# Editing a minibinder against a fungal deaminase-domain protein

The target is a CMP/dCMP-type deaminase domain-containing protein from a fungus of uncertain classification, possibly just one domain of it. Its binding site consists mostly of loops, with both polar and hydrophobic side chains.

Target sequence: MTSSDDLHFMKLAIEQANLSEPVETAYCVGAVLVKDSQILSKGYSRELEGNTHAEECALKKLHDITEAKGAIMYTTMEPCSKRLSGNKPCVERIVETGIKKIVIGIKEPDKFVKCEGISILQANGIEVINVPELEEECKKPSKHILG

Starting binder, 94 residues: SAFEELLDSLDPDEDPEESAVKVVRTIMQSGLSSEFIEQMYEFLARNGFPIPNPETARYILRQRRASRAGSANYSREERKTVIVLLALDLMDPQ

Predicted structure:
């Protein structure tokens, strides 16, 4: 059973996803970084320049990246584990921060590459949990791709 | 190859960023994305970029735009290389 805090913060991540303008080639993902029940940062797909992902944006917007140590990240979609472009995947960014727990809405659908984000995070000692109650709400911002 | 035919079909006067979107659209609609991805990496390796770096395309675009104010001031192969690098960047869909 999903905790009330996890439901609350995932709903805020969905609000972030809705800020992303839909584009033909990509999803709209949102992320919220929380520590001690306080929001440290928020981010959404392509918020920053350079085809940035939601988790990347939330982390880059922190004044001090060390604030992320021990935090919980809520994201509407499984963090990417491989980028075809050569950009650093969000899983690597997350592992480097000391984030202790990731809460996800949906797994990344197989499209161009298979995402192994959940397994890599778990292999690095990070707790990963789902919020199945909000699965459809996490999909809605990306209906232009998900169909 | 089908990928090289796709690149040859693109409008040479079009903004490379617009061409990259068309490449990705075609790959998405094809159902053959693994084959196209393999061909994209092979193309890049043959053209001097065996490890793609998204900043390379942005650097090339900035240099060409700054020095020649909107002219097609790069070789056909350099232009195709930029398009493929940009397309790979777009294929990170989150």
């Amino acid at each position: 059973m999903t905790s009330s805090d996890d439901l609350h913060f995932m709903k805020l991540a969905i609000e972030q996803a809705n800020l992303s303008e839909p584009v033909e080639t990509a999803y709209c993902v949102g992320a919220v970084l929380v520590k001690d029940s306080q929001i440290l940062s928020k981010g959404y797909s392509r918020e920053l320049e350079g085809n940035t992902h939601a988790e990347e944006c939330a982390l880059k917007k922190l004044h001090d990246i060390t604030e992320a140590k021990g935090a919980i990240m809520y994201t509407t979609m499984e963090p990417c584990s491989k980028r075809l472009s050569g950009n650093k995947p969000c899983v690597e960014r997350i592992v480097e921060t000391g984030i202790k727990k990731i809460v996800i809405g949906i797994k990344e659908p197989d499209k161009f590459v298979k995402c192994e984000g959940i397994s890599i995070l778990q292999a690095n000692g990070i707790e990963v949990i789902n919020v199945p109650e909000l699965e459809e709400e996490c999909k809605k911002p990306s209906k232009h791709i998900l169909g | 190859s089908a990928f090289e035919e796709l690149l040859d079909s693109l409008d040479p006067d079009e903004d490379p960023e617009e061409s990259a979107v068309k490449v990705v659209r075609t790959i998405m609609q094809s159902g053959l994305s693994s084959e196209f991805i393999e061909q994209m990496y092979e193309f890049l390796a043959r053209n001097g970029f065996p490890i793609p770096n998204p900043e390379t395309a942005r650097y090339i675009l900035r240099q060409r735009r700054a020095s020649r104010a909107g002219s097609a001031n790069y070789s056909r192969e350099e232009r195709k290389t930029v398009i493929v690098l940009l397309a790979l960047d777009l294929m990170d869909p989150q």

All structures and outcomes here come from computer prediction, not from an assay. Every edit is in the binder, and each mutant is made from and compared with the template, the best design so far.

## P54S/Q94H

Q: Is predicted binding impaired by P54S/Q94H?

A: Yes, impaired. In helix 4, serine gives up proline's contact with target S85. At the C-terminus, histidine keeps glutamine's hydrogen bonds to target S45, E78 and E108, and adds contact with Y27 and P79. Lost packing, also seen at binder I37 and Y41, may outweigh that gain.

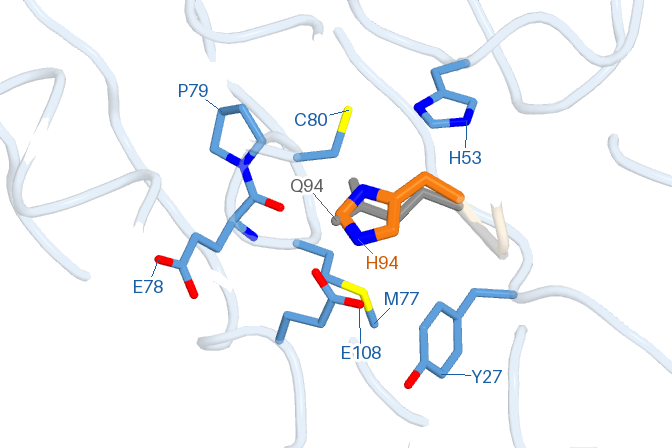
Q94H near target Y27, H53 and E108, with the old side chain gray, the new one orange and target residues blue. These views use one predicted model apiece and draw its polar contacts as dashes; a bond that most other predictions lack is treated as absent in the text.

## M28V/Q94Y

Q: What is the predicted effect of M28V/Q94Y on complex formation?

A: It is strongly disfavoured, and no reliable pose emerges. The template's M28, in helix 2, lies against target T25, K111 and F112. Valine may be too short there, or tyrosine too bulky for glutamine's place beside target H53 and M77.

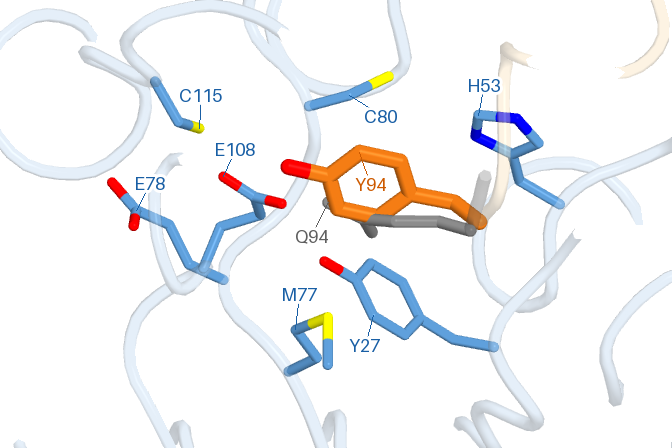
Q94Y near target H53, M77 and E108.

## R25W/I37M

Q: Say we build in R25W/I37M. Gain, loss or no real change?

A: A large predicted loss, with the binder's placement uncertain. Tryptophan cannot form the salt bridge from helix 2 to target E24. In helix 3, flexible methionine may also fit target L84 and F112 less well than isoleucine.

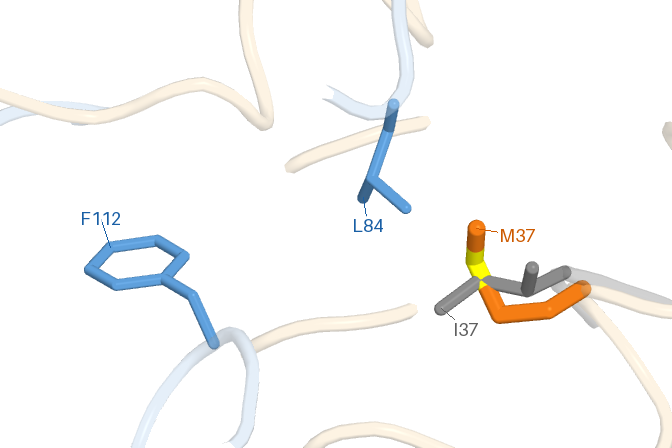
I37M near target L84 and F112.

## D89I/Q94H

Q: Which way does predicted binding move with D89I/Q94H?

A: Sharply downward, leaving no trustworthy pose. The template's D89, in helix 5, hydrogen-bonds to target N87 and, through its backbone, N51. Q94H retained a pose alongside P54S, so suspicion falls on placing hydrophobic isoleucine among these polar groups.

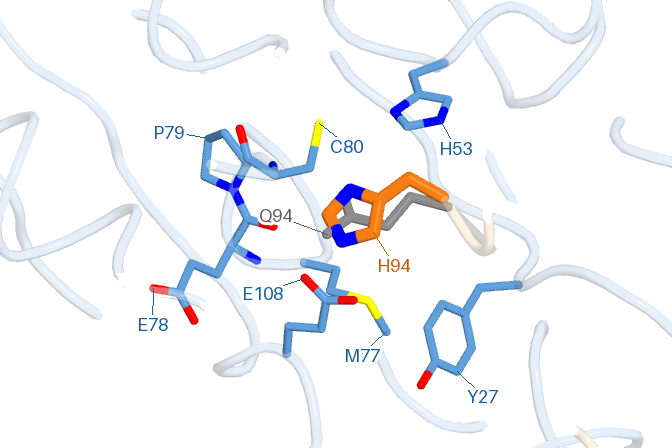
Q94H near target Y27, E78 and E108.

## M28F/L90I

Q: Is predicted binding better after M28F/L90I, or not?

A: It is worse. Phenylalanine keeps target T25 and F112 but loses K111. In helix 5, isoleucine rests against target T25, which leucine only grazes. Binder I37, Y41 and Q94 each lose packing, suggesting a less snug fit overall.

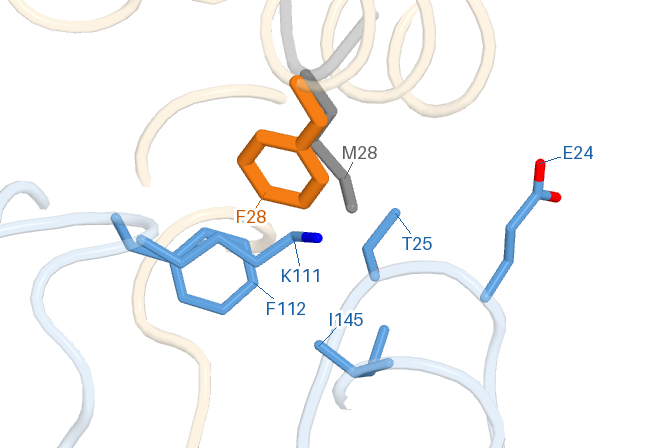
M28F near target T25, K111 and F112.

## L88H/P93V

Q: Should L88H/P93V go into affinity maturation?

A: No; predicted binding falls steeply and the pose is unresolved. Polar histidine replaces a helix 5 leucine that meets target L84. Valine replaces the tail proline, which touches target A26 and shares a backbone hydrogen bond with Y27. Either edit could be responsible.

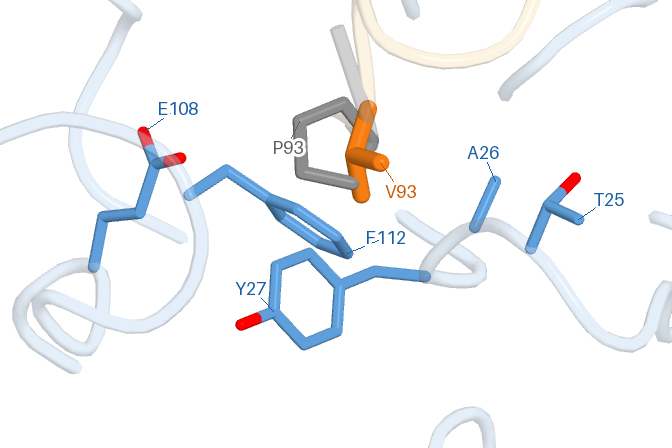
P93V near target A26 and Y27.

## M28F/I37L

Q: Does M28F/I37L impair predicted binding?

A: It does. Phenylalanine again misses target K111, while leucine keeps target L84 but loses F112. Binder M91 also leaves F112. Binder D89 gains a salt bridge to target R83, apparently too little to offset the thinner hydrophobic packing.

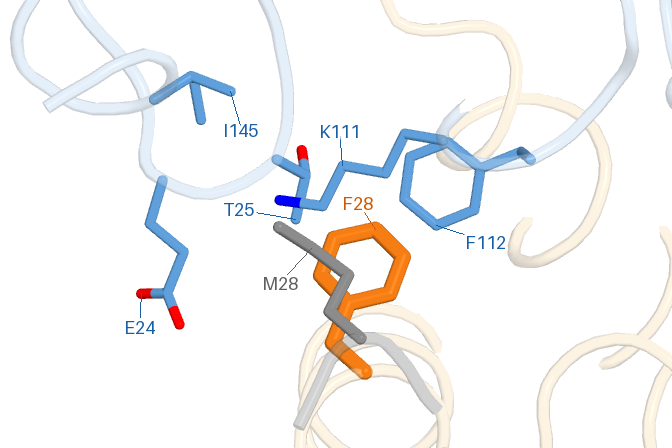
M28F near target K111 and F112.

## R25K/Y41R

Q: How is complex formation expected to respond to R25K/Y41R?

A: It is heavily disfavoured, with no dependable pose. Lysine keeps the charge that pairs with target E24. Y41R, in helix 3, looks more disruptive: it replaces a ring that packs against target L84 and hydrogen-bonds to its backbone with a positive charge near target R83.

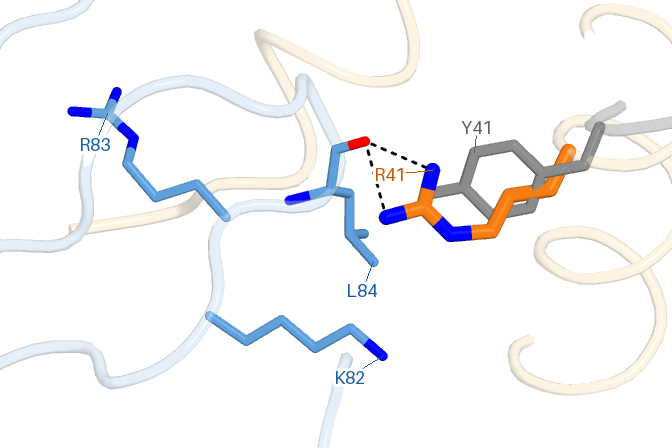
Y41R near target K82, R83 and L84.

## R58L/M91Y

Q: Suppose we introduce R58L/M91Y. Gain, loss or no real change?

A: A large predicted loss, without a settled pose. R58, in helix 4, only brushes target G50, whereas M91, in helix 5, contacts target L84 and F112. A rigid, polar-tipped tyrosine may suit that hydrophobic spot poorly.

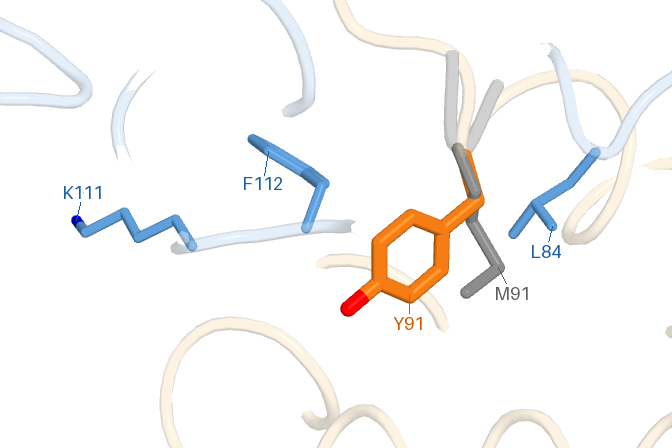
M91Y near target L84 and F112.

## Y41F/D92Q

Q: In which direction does Y41F/D92Q take predicted binding?

A: Downward. Phenylalanine still touches target L84 but cannot hydrogen-bond to it. In the tail, neutral glutamine trades aspartate's salt bridge with target R83 for a hydrogen bond, and the bonds to target N51, H53, L84 and S85 disappear. Losing this network plausibly explains the drop.

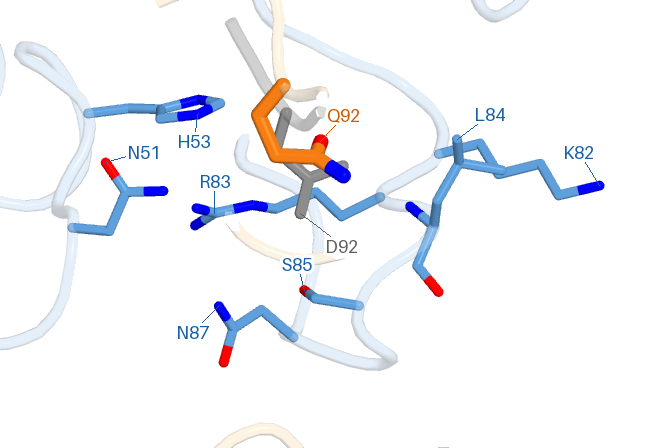
D92Q near target N51, H53, R83 and S85.

## M28L/L90I

Q: Is binding predicted to be better after M28L/L90I?

A: No, worse. Leucine at 28, like phenylalanine, loses target K111, and isoleucine at 90 again meets target T25. Binder I37 and M91 both lose target F112, so hydrophobicity alone seems insufficient to preserve the fit.

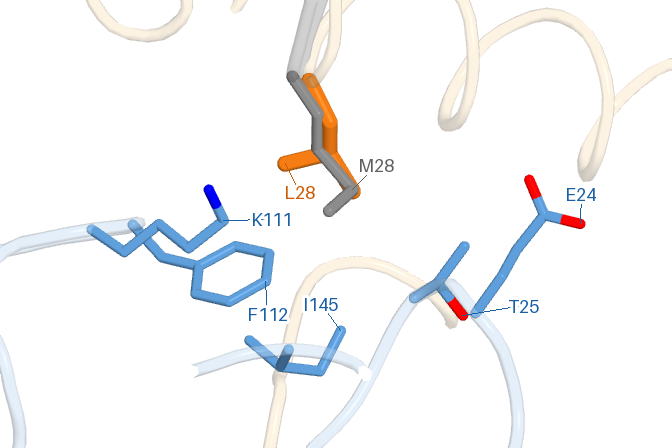
M28L near target T25, K111 and F112.

## L90A/P93M

Q: Does L90A/P93M belong in affinity maturation?

A: Yes; predicted binding rises greatly, and this mutant becomes the template. Alanine only skims target T25 and N51. Methionine gives up target A26, keeps the backbone bond and packing with Y27, and reaches K111, F112 and I145. Its long, flexible side chain appears to fill hydrophobic space beyond proline's reach.

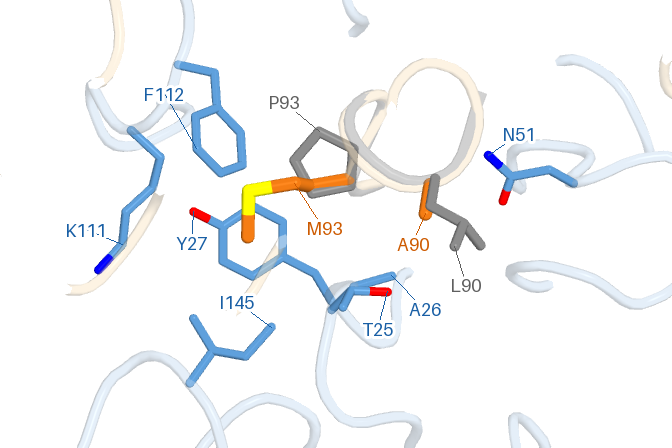
P93M and L90A near target T25, Y27, F112 and I145.

## L88I/D89T

Q: Is predicted binding impaired by L88I/D89T?

A: Yes, severely, and no convincing pose remains. In this template, L88 lightly touches target L84 and S85, and D89's backbone bonds to target N51. Both replacements branch close to the backbone, which may unsettle the end of helix 5.

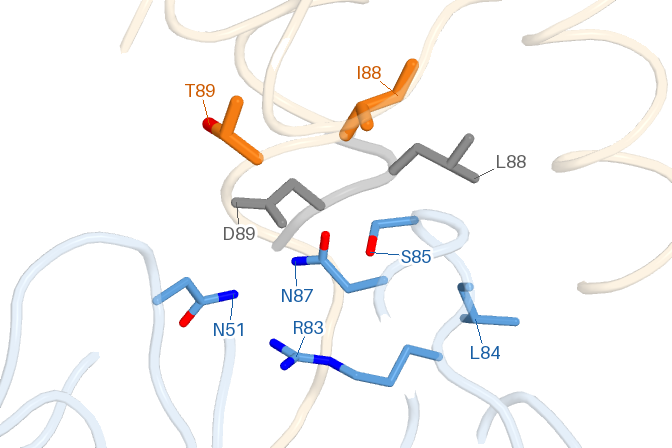
D89T and L88I near target N51, L84 and S85.

## D89Y/M91W

Q: What do you predict for complex formation with D89Y/M91W?

A: It is predicted to be strongly disfavoured, with the pose in doubt. Large rings replace the aspartate beside target N51 and the methionine against target L84 and F112. Crowding is a plausible cause at either position.

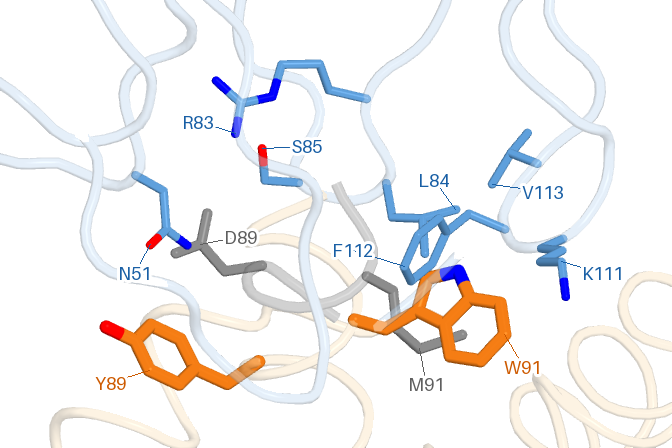
M91W and D89Y near target N51, L84 and F112.

## R68F/M93R

Q: Say we engineer R68F/M93R. Gain, loss or no real change?

A: A large predicted loss. Position 68, in helix 4, has no stable target contact before or after. Arginine at 93 touches target A26 but forfeits the backbone bond to Y27 and packing with Y27, K111, F112 and I145. Its charge probably suits this hydrophobic space poorly.

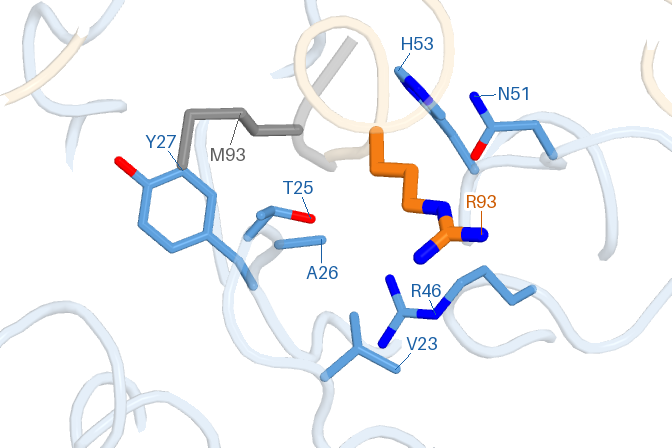
M93R near target T25, A26 and Y27.

## Y41F/A90L

Q: Where does predicted binding go with Y41F/A90L?

A: It stays about flat, and the template is kept. Phenylalanine swaps the hydrogen bond to target L84 for packing, and leucine, like alanine, hardly meets target T25 and N51. This tolerance points to P93M as the main source of the earlier gain, and to D92Q for the loss with Y41F/D92Q.

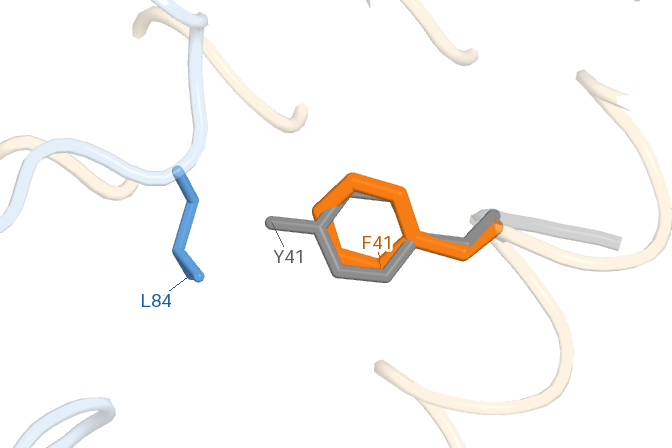
Y41F near target L84.

## I51E/P52L

Q: Is predicted binding better after I51E/P52L, or not?

A: Better, yes, and this mutant becomes the template. In the loop before helix 4, contact with target S85 passes from isoleucine at 51 to leucine at 52, while glutamate makes no lasting contact. Binder Y41 regains packing against target L84. The loop may sit more comfortably, though neither edit is tested alone.

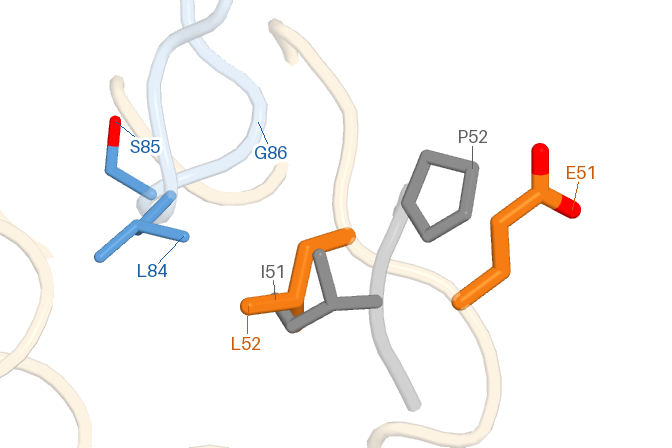
P52L and I51E near target L84, S85 and G86.

## A90M/M91Y

Q: Should A90M/M91Y go into affinity maturation?

A: No; predicted binding drops sharply. Methionine at 90 stays peripheral, near target T25 and N51, and tyrosine retains target L84 and F112, so these contacts explain little. Binder V24, D92 and Q94 lose contacts with target F112, N51 and C80 respectively, hinting that the ring displaces its neighbours.

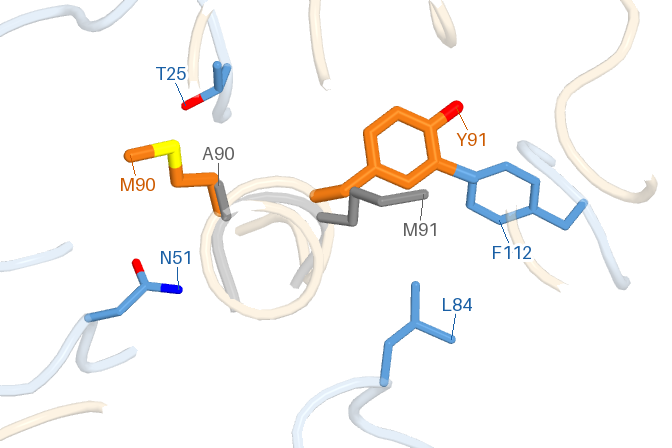
M91Y and A90M near target T25, L84 and F112.

## What this target wants

The best design carries I51E/P52L/L90A/P93M. It has a confidently modelled interface and far better predicted binding than the start.

Its sequence: SAFEELLDSLDPDEDPEESAVKVVRTIMQSGLSSEFIEQMYEFLARNGFPELNPETARYILRQRRASRAGSANYSREERKTVIVLLALDAMDMQ

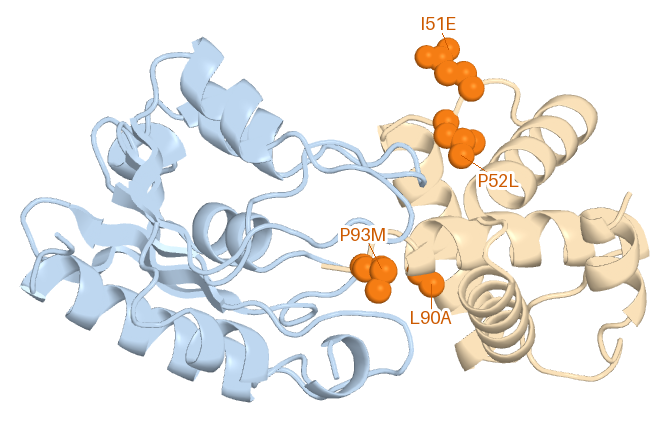
The whole final complex, with the target pale blue, the binder pale orange and side chains that differ from the start as orange spheres.

The predictions favour an interface carried by the binder's tail. They favour aspartate at 92 for target R83 and the surrounding hydrogen bonds, methionine at 93 to reach target F112 and I145, and glutamine at 94 for target S45, E78 and E108.

Around target L84 and F112, they favour the binder's hydrophobic M28, I37, L88 and M91, with an aromatic ring at 41 whose hydroxyl seems optional. Binder D89 stays beside target N51 and R25 pairs with target E24, while E51 and L52 suit the loop beside target S85. Position 90 accepts alanine or leucine.

The predictions argue against rings at 91 or 94, arginine at 41 or 93, removing the charge at 92, and branched or bulky replacements at 89. Because every mutant pairs its edits, these single-position preferences remain inferences.